Antibody recognition of an SCP2 domain-containing protein at a lysine-bearing loop

The most distinctive residue of this site is a lysine, held out on a loop of the target, which the starting antibody meets with two aspartates of its light chain. The target is an SCP2 domain-containing protein from an Actinomycetes bacterium, and the binder is an antibody Fv, made of one heavy and one light variable domain. Every structure, contact and outcome described here is a model's prediction; none has been measured.

Target sequence: MKLLSDEWLAFVSEQAAALPRSEGASLVMQHVVSGSPSGKVQCWVELRDGELVDLAVGKRADATCTITWTYEDALAALRGADLDVAFMRGRLKLDGDYRSFMYDLRPVFASPEGQALLAAVRSVTED

Starting antibody, heavy then light chain: VH: EVQLVESGGVLVKPGGSLKLSCAASGFVFKFYALSWVRQTPEKRLEWVATINSNRKKAYYTDDVKGRFTVSRDNARNNLFLQMSHLRSEDTGIYYCSRSEGTGSLKFWGRGTTLTVSS VL: DIQMTQSPTSLSVSVGETVTITCRISENADDDLAWYQQKEGKSPQLLVYAADKLEDGVPSRFSGSGSGTQYSLKINSLQSEDFGNYYCQHDDSGIITFGGGTKVEIK

Co-folded model of the target and the binder:
């Protein structure tokens, strides 16, 4: 599957059903991805207490946090690149309520279920 | 293959009501915002309404607010435009289109023609 | 409210000429600007997205340029199949604005 394709988003949505409930892990993330095969592509993800509420292609005006990165850097993150290091080196940019992204979601993605999600998504994502 | 097929356009008297439909296929419908765009007899393109993927946000051009309602059925891949208090200036070809991640409208239906005339 | 001014309203040109159509936007569009061609009896077709990216299958004689509040579509060496109407478009998080259109017709 190509990163950010319809089938990729459907797979992520399906895998996210296994994530544990995580009280306080609530936000609307806007992703801005440059350098894709189609140029700049945007999508957004809404979580409520770790539960996936919705995800979609395009812009969302009421997003609480915006994450900006290249297609290549997003692929590197899936391959296991450290997001804290990537942020410190300017490979991703965070705007808005980045603390919700950095602190509230960290337990979710550090959990065994979160790691399984990332591994499953990586296994189907084309380089 | 992405396909969008509009239907329901007919001749209607001023003050009348009508519901337009758009059947979608070839993509994961629930992931995309969808828009209604109309073309006037003068060939101007006018955006009418957009509904986001989760049906919680809908946006309308000012002159249709309170008269038109956009809705979607994600289970059946249908987009709708419920119109009331129709005016002669609502006459046109109504297209549905899918918003891309780039903000453009790549896929358009063939359109359905609404005529509002006494 | 975003306002878009597209010029010229019409052009009368011959095959082989170069055409430039402009679109001015009241606020910074941040390169979220698209161009469409519409031939008689057809639906609009995307030519250019993200200000300067050519849609697949569109001839290379078409090009988009610009940034901020001013954008252009250029047609180099216009062909007989290029006559029709052209529109610019911006999407501000679900609120869509079109330019007034440009009719390109044979001289």
């Amino acid at each position: 599957m190509k990163l950010l394709s319809d089938e990729w988003l459907a797979f992520v949505s399906e895998q996210a059903a296994a994530l544990p409930r995580s009280e306080g892990a609530s936000l609307v993330m806007q992703h801005v991805v440059s350098g894709s095969p189609s140029g700049k592509v945007q999508c957004w993800v809404e979580l409520r207490d770790g539960e996936l509420v919705d995800l979609a292609v395009g812009k969302r005006a009421d997003a609480t946090c915006t994450i900006t990165w290249t297609y290549e850097d997003a692929l590197a993150a899936l391959r296991g690149a450290d997001l804290d290091v990537a942020f410190m080196r300017g490979r991703l940019k965070l705007d808005g309520d980045y603390r919700s992204f950095m602190y509230d979601l960290r337990p979710v993605f550090a959990s065994p279920e979160g790691q399984a999600l990332l591994a499953a998504v990586r296994s189907v994502t084309e380089d | 293959e992405v396909q969008l097929v509009e239907s329901g356009g007919v001749l209607v008297k001023p003050g009348g009501s009508l519901k337009l439909s758009c059947a979608a296929s070839g993509f994961v419908f629930k992931f995309y915002a969808l828009s209604w765009v109309r073309q006037t007899p003068e060939k101007r393109l006018e955006w009418v309404a957009t509904i986001n993927s989760n049906r919680k946000k809908a946006y309308y051009t000012d002159d249709v607010k309170g008269r038109f309602t956009v809705s979607r059925d994600n289970a059946r891949n249908n987009l709708f435009l419920q119109m009331s208090h129709l005016r002669s200036e609502d006459t046109g070809i109504y297209y549905c289109s899918r918003s891309e991640g780039t903000g453009s409208l790549k896929f358009w239906g063939r359109g359905t023609t609404l005529t509002v005339s006494s | 409210d975003i306002q878009m001014t597209q010029s010229p309203t019409s052009l009368s040109v011959s095959v082989g000429e170069t055409v430039t159509i402009t679109c001015r936007i009241s606020e910074n569009a941040d390169d979220d600007l698209a161009w469409y061609q519409q031939k008689e009896g057809k639906s609009p077709q995307l030519l250019v997205y993200a200000a300067d990216k050519l849609e697949d299958g569109v001839p290379s004689r078409f090009s988009g340029s610009g940034s901020g509040t001013q954008y252009s579509l250029k047609i180099n060496s216009l062909q007989s199949e290029d006559f029709g109407n052209y529109y610019c478009q911006h999407d501000d998080s679900g609120i869509i604005t079109f330019g007034g259109g440009t009719k390109v017709e044979i001289k």

Binder residues carry the prefix H: or L: and are numbered sequentially along each chain; residues without a prefix belong to the target. The lysine is Lys40. In the starting model L:Asp30 and L:Asp32 form salt bridges with it, and L:Asp32 also reaches Lys59. The heavy chain covers a different surface, where H:Phe31 lies against Leu9, Ala10 and Leu55, and H:Tyr32 against Asp6 and Val57. Each variant below is compared with the baseline, the best design up to that point, which at first is the starting antibody.

The first variant carries the edit H:Phe31Gly, in CDR-H1. If it is made, the binder is predicted to bind the target far worse. In the baseline the phenyl ring rests on Leu9, Ala10 and Leu55, while the backbone of residue 31 hydrogen-bonds with that of Val57. With glycine the model finds no reliable placement of the antibody, so there are no new contacts to compare. The likely reason is the loss of a large apolar side chain from an apolar patch. The baseline stays as it is.

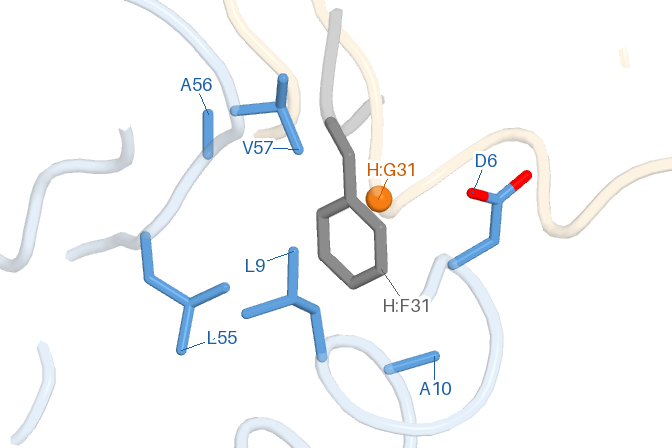
Close-up of H:Phe31Gly, with the old side chain in gray, the new one in orange and target residues Asp6, Leu9, Ala10, Leu55, Ala56 and Val57 in blue. Here and below, any dashes link polar atoms that lie close in one sampled model; the discussion ignores those that don't recur across predictions.

The next edit is H:Tyr32His, at the neighbouring position of CDR-H1. Should it be made, recognition of the target is expected to continue essentially unaltered. Tyrosine hydrogen-bonds to Asp6 and packs against Asp6 and Val57, and histidine is modelled doing the same. Both side chains are aromatic and can hydrogen-bond, which probably explains the similar result. The edit is not carried forward.

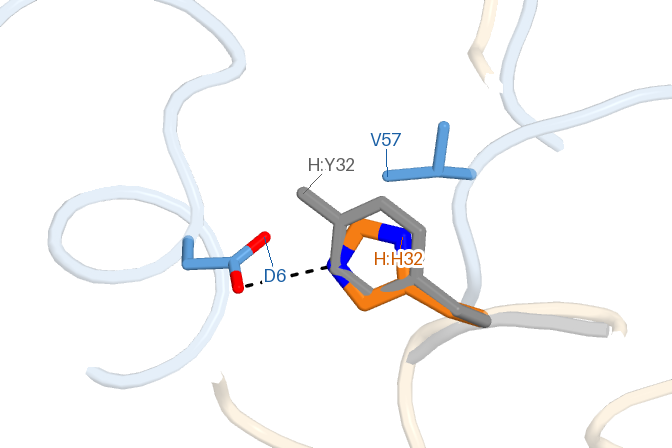
Close-up of H:Tyr32His, with target residues Asp6 and Val57.

On the light chain, the edit L:Asp30Tyr falls in CDR-L1. What it produces, where the target is concerned, is much weaker predicted binding. The aspartate forms a salt bridge with Lys40; with tyrosine in its place the model again gives no dependable arrangement of the two proteins. Tyrosine has no negative charge to offer the lysine, and this may be what is missed, since L:Asp32 alone does not appear to make up for it. The baseline is unchanged.

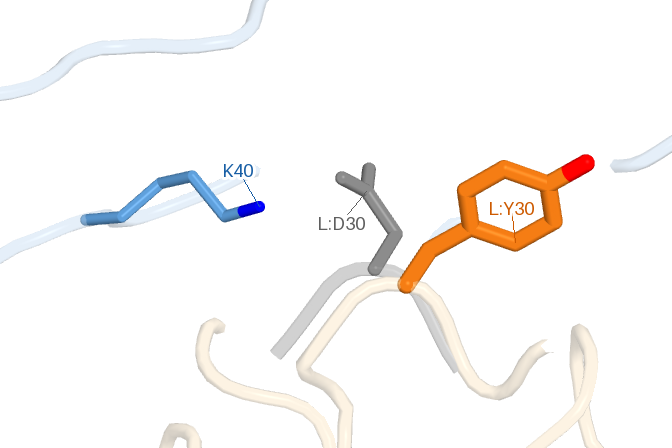
Close-up of L:Asp30Tyr, with target residue Lys40.

L:Ser93Gly, in CDR-L3, seems to leave the computed affinity about where it was. The serine packs against Ala61, whereas the glycine only grazes Lys59 and Ala61. Serine is itself a small side chain, so there was probably little contact to lose. The serine is retained in the baseline.

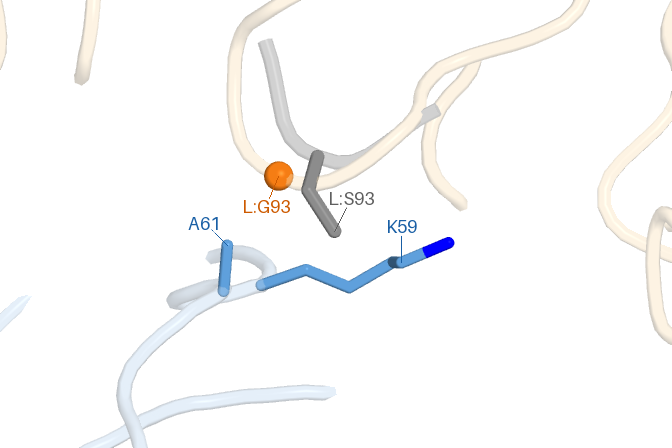
Close-up of L:Ser93Gly, with target residues Lys59 and Ala61.

The edit L:Lys53Tyr is in CDR-L2. If it is made, the binder is predicted to bind the target far better. The original lysine has no lasting contact with the target, while the tyrosine packs against Lys40. Around it, H:Thr102 also comes to rest on Lys40 and L:Asp32 on Lys59, although the backbone hydrogen bond between H:Gly101 and Gln42 disappears. A plausible reason is that the edit removes a positive charge from the neighbourhood of a target lysine and supplies an aromatic surface instead. L:Lys53Tyr is carried forward, and the design that contains it becomes the baseline.

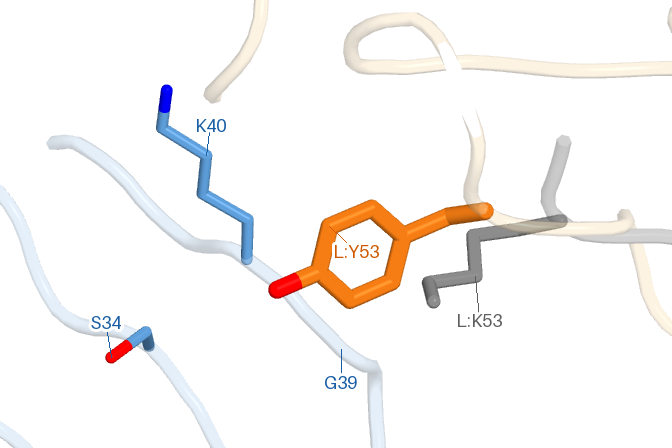
Close-up of L:Lys53Tyr, with target residues Ser34, Gly39 and Lys40.

L:Asp32Glu returns to CDR-L1. Should this edit be made, recognition of the target is expected to deteriorate. The aspartate forms salt bridges with both Lys40 and Lys59; the glutamate keeps its salt bridge and packing with Lys59 but loses Lys40. The backbone of H:Gly101 regains a hydrogen bond to Gln42, evidently without compensating. As the charge is the same, the longer side chain is the probable cause. The aspartate stays.

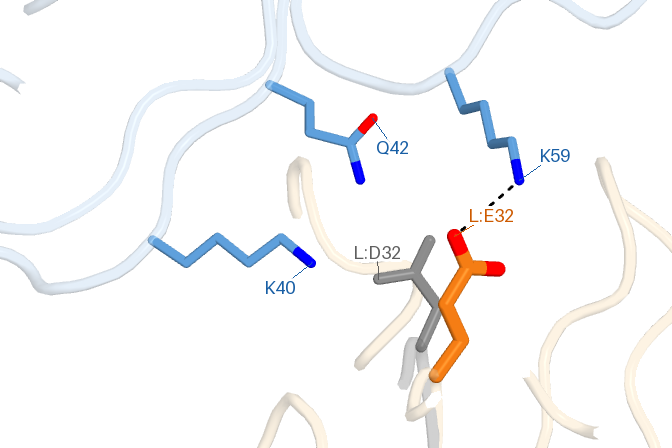
Close-up of L:Asp32Glu, with target residues Lys40, Gln42 and Lys59.

In CDR-H3 the edit is H:Gly101His. What it produces, where the target is concerned, is tighter predicted binding. The glycine lies only at the margin of Gln42, Val57, Gly58 and Lys59. The histidine packs against Val41, Gln42 and Val57, and hydrogen-bonds to Gln42 through its backbone and to the backbone of Gln42 through its side chain. Elsewhere H:Asn54 gains packing on Trp44, and H:Val28 loses a backbone hydrogen bond to Asp6. The gain probably comes from placing a ring that can both pack and hydrogen-bond where there was no side chain. H:Gly101His joins L:Lys53Tyr in the baseline.

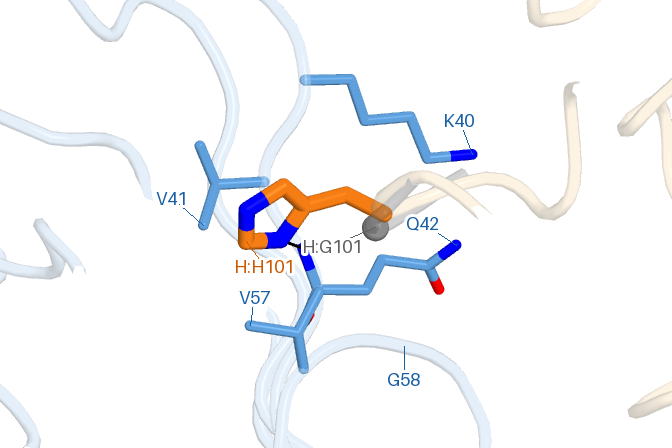
Close-up of H:Gly101His, with target residues Lys40, Val41, Gln42, Val57 and Gly58.

H:Phe31Tyr, back in CDR-H1, seems to diminish the predicted affinity. Most contacts survive: the tyrosine still packs on Leu9, Ala10 and Leu55 and keeps the backbone hydrogen bond with Val57, but it no longer packs on Asp6. H:Lys57 gains a salt bridge with Asp62, and H:Asn54 loses Trp44. The edit adds only a hydroxyl group, so the likely cost is that of a polar group in a largely apolar setting. Phenylalanine remains.

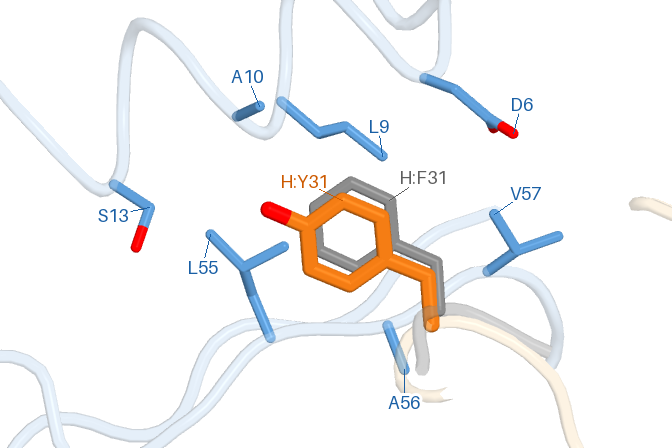
Close-up of H:Phe31Tyr, with target residues Asp6, Leu9, Ala10, Ser13, Leu55, Ala56 and Val57.

The edit H:Ser53Asp lies in CDR-H2. If it is made, the binder is predicted to bind the target worse. The serine has only marginal contact with Trp44 and Ala56, and the aspartate has no steady contact at all. A charged side chain is probably poorly suited to these two apolar neighbours, though so slight a change in contacts explains the result only in part. The serine is kept.

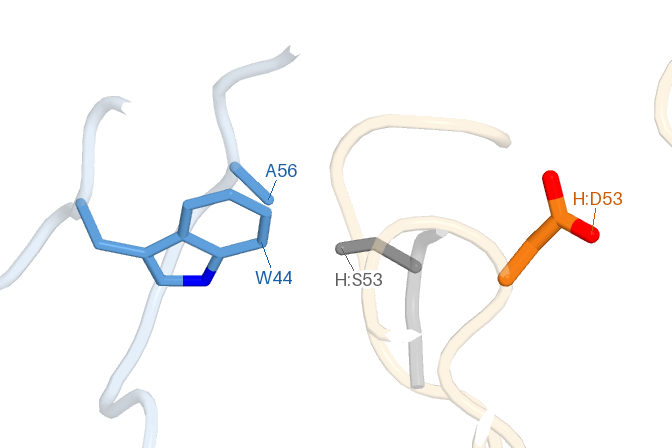
Close-up of H:Ser53Asp, with target residues Trp44 and Ala56.

At the start of CDR-H1 the edit is H:Val28Tyr. Should it be made, recognition of the target is expected to improve. The valine only skims Asp6, while the tyrosine packs on Asp6, Glu7 and Ala10, all in a helix of the target. The larger aromatic side chain probably covers surface that valine is too small to reach. H:Val28Tyr enters the baseline beside L:Lys53Tyr and H:Gly101His.

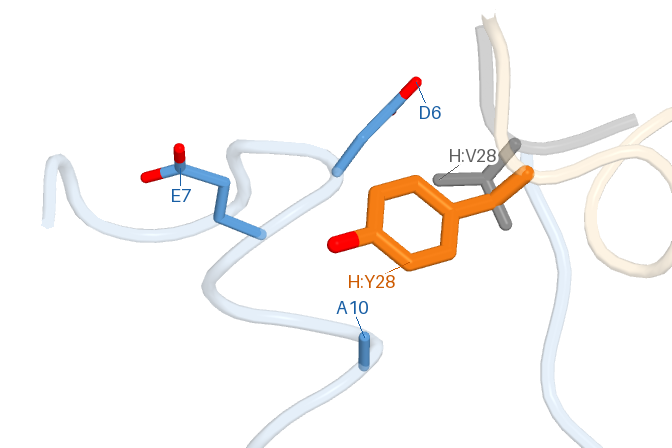
Close-up of H:Val28Tyr, with target residues Asp6, Glu7 and Ala10.

The edit H:Phe31Trp puts a third replacement at this position. What it produces, where the target is concerned, is much weaker predicted binding. The tryptophan still packs on Ala10 and Leu55 and keeps the backbone hydrogen bond with Val57, but contact with Leu9 is lost. H:Tyr28 also loses its packing on Glu7, and L:Asp91 its backbone hydrogen bond to Lys59. Tryptophan is apolar enough but bulkier, so size is the likelier problem. Phenylalanine stays in the baseline.

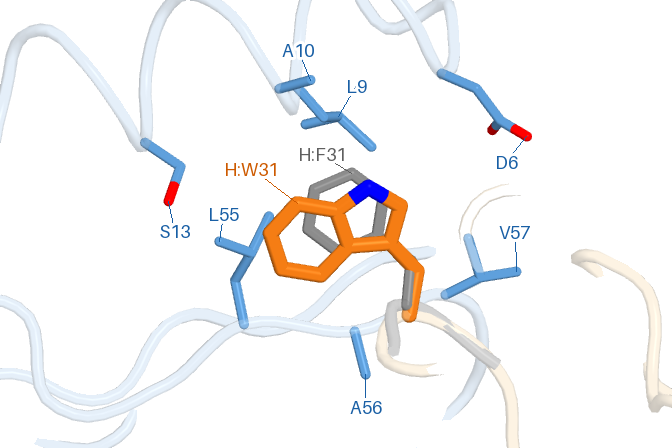
Close-up of H:Phe31Trp, with target residues Asp6, Leu9, Ala10, Ser13, Leu55, Ala56 and Val57.

L:Ile96Val, in CDR-L3, seems to leave the predicted affinity intact, or very nearly so. Neither side chain has a steady contact with the target, and the two are similar in size and equally apolar, so little change would be expected. The isoleucine is retained.

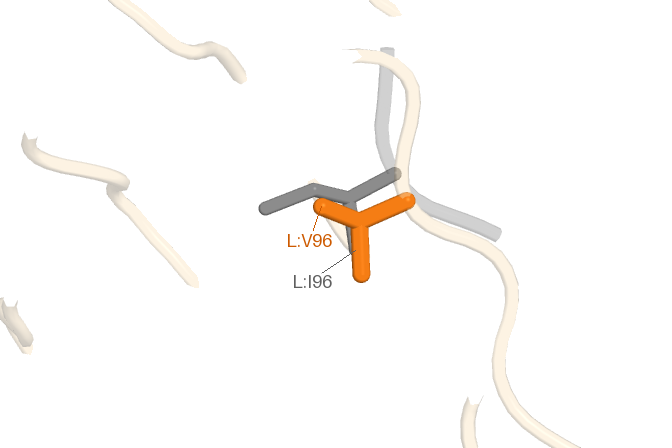
Close-up of L:Ile96Val, where no target residue is close enough to be drawn.

The edit H:His101Gly restores the original residue of CDR-H3 in the present baseline. If it is made, the binder is predicted to bind the target worse. The packing on Val41 and Val57 and both hydrogen bonds to Gln42 give way to marginal contact with Gln42, Val57, Gly58 and Lys59. H:Lys56 also moves out of the range of Arg48, a residue of like charge, but this relief does not offset the loss. The inference is that histidine's side chain still contributes with tyrosine at H:28. Histidine stays.

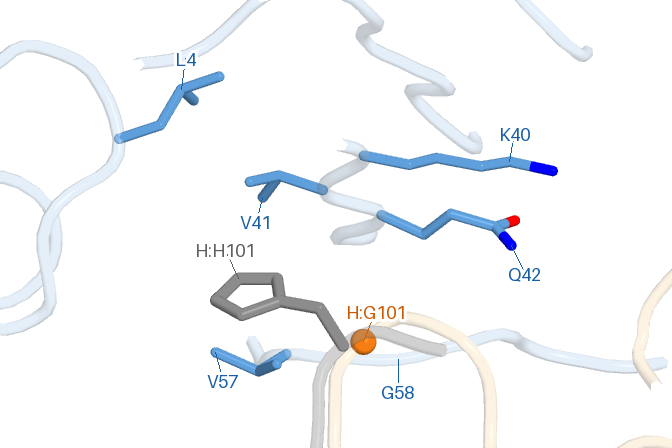
Close-up of H:His101Gly, with target residues Leu4, Lys40, Val41, Gln42, Val57 and Gly58.

H:Tyr32Asp is a second edit at this position of CDR-H1. Should it be made, recognition of the target is expected to deteriorate severely. The tyrosine hydrogen-bonds to Asp6 and packs on Asp6 and Val57; for the aspartate the model offers no trustworthy placement. The edit sets a negative charge opposite the negative Asp6, and repulsion is a likely reason. The tyrosine remains.

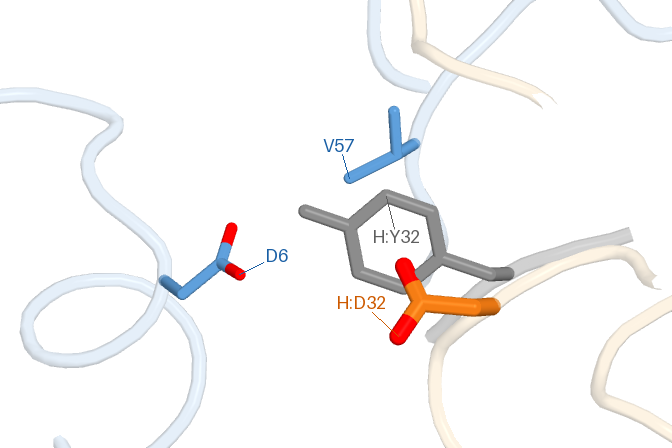
Close-up of H:Tyr32Asp, the variant laid onto the earlier design's pose, with target residues Asp6 and Val57.

The edit L:Asp92Lys is in CDR-L3. What it produces, where the target is concerned, is practically unaltered predicted binding. The aspartate only brushes Lys59, and the lysine makes no steady contact, perhaps because the two charges are now alike. The backbone hydrogen bond from L:Asp91 to Lys59 is lost as well, without visible cost. The baseline keeps its aspartate.

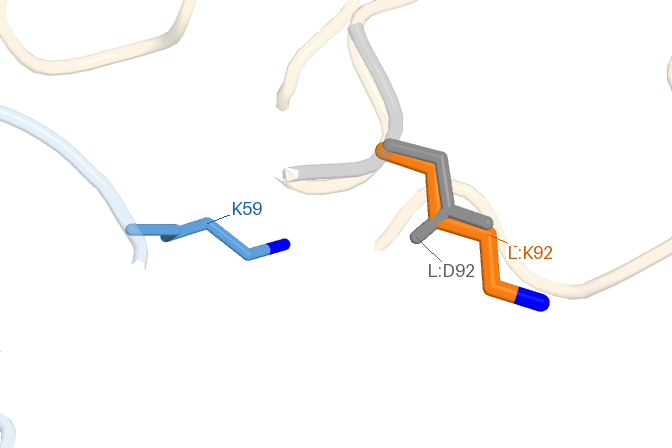
Close-up of L:Asp92Lys, with target residue Lys59.

The best design is therefore the starting antibody with L:Lys53Tyr, H:Gly101His and H:Val28Tyr, and it is predicted to bind far better than the start.

Final antibody, heavy then light chain: VH: EVQLVESGGVLVKPGGSLKLSCAASGFYFKFYALSWVRQTPEKRLEWVATINSNRKKAYYTDDVKGRFTVSRDNARNNLFLQMSHLRSEDTGIYYCSRSEHTGSLKFWGRGTTLTVSS VL: DIQMTQSPTSLSVSVGETVTITCRISENADDDLAWYQQKEGKSPQLLVYAADYLEDGVPSRFSGSGSGTQYSLKINSLQSEDFGNYYCQHDDSGIITFGGGTKVEIK

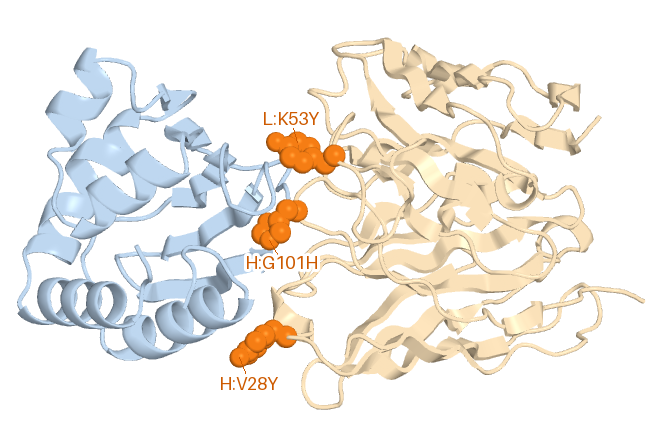
The whole final complex, with the target in pale blue, the binder in pale orange and the side chains that differ from the start as orange spheres.

What this target wants from a binder, so far as the predictions go, is a heavy chain that is aromatic in the right places and a light chain that is acidic in the right places. Position H:31 is the most exacting: phenylalanine is favored against Leu9, Ala10 and Leu55, while glycine, tyrosine and tryptophan all fall short. H:32 favors an aromatic residue that can hydrogen-bond to Asp6, either tyrosine or histidine, and an acid is to be avoided there. Tyrosine is favored over valine at H:28, and histidine over glycine at H:101, a preference seen in both directions. On the light chain, L:30 favors aspartate over tyrosine opposite Lys40, and L:32 favors aspartate over the longer glutamate, so that both Lys40 and Lys59 are reached. L:53 favors tyrosine over lysine near Lys40. An aspartate at H:53 is best avoided beside Trp44 and Ala56, though the contacts say little about why. L:92, L:93 and L:96 tolerate the single replacement tried at each, and appear to offer less to gain.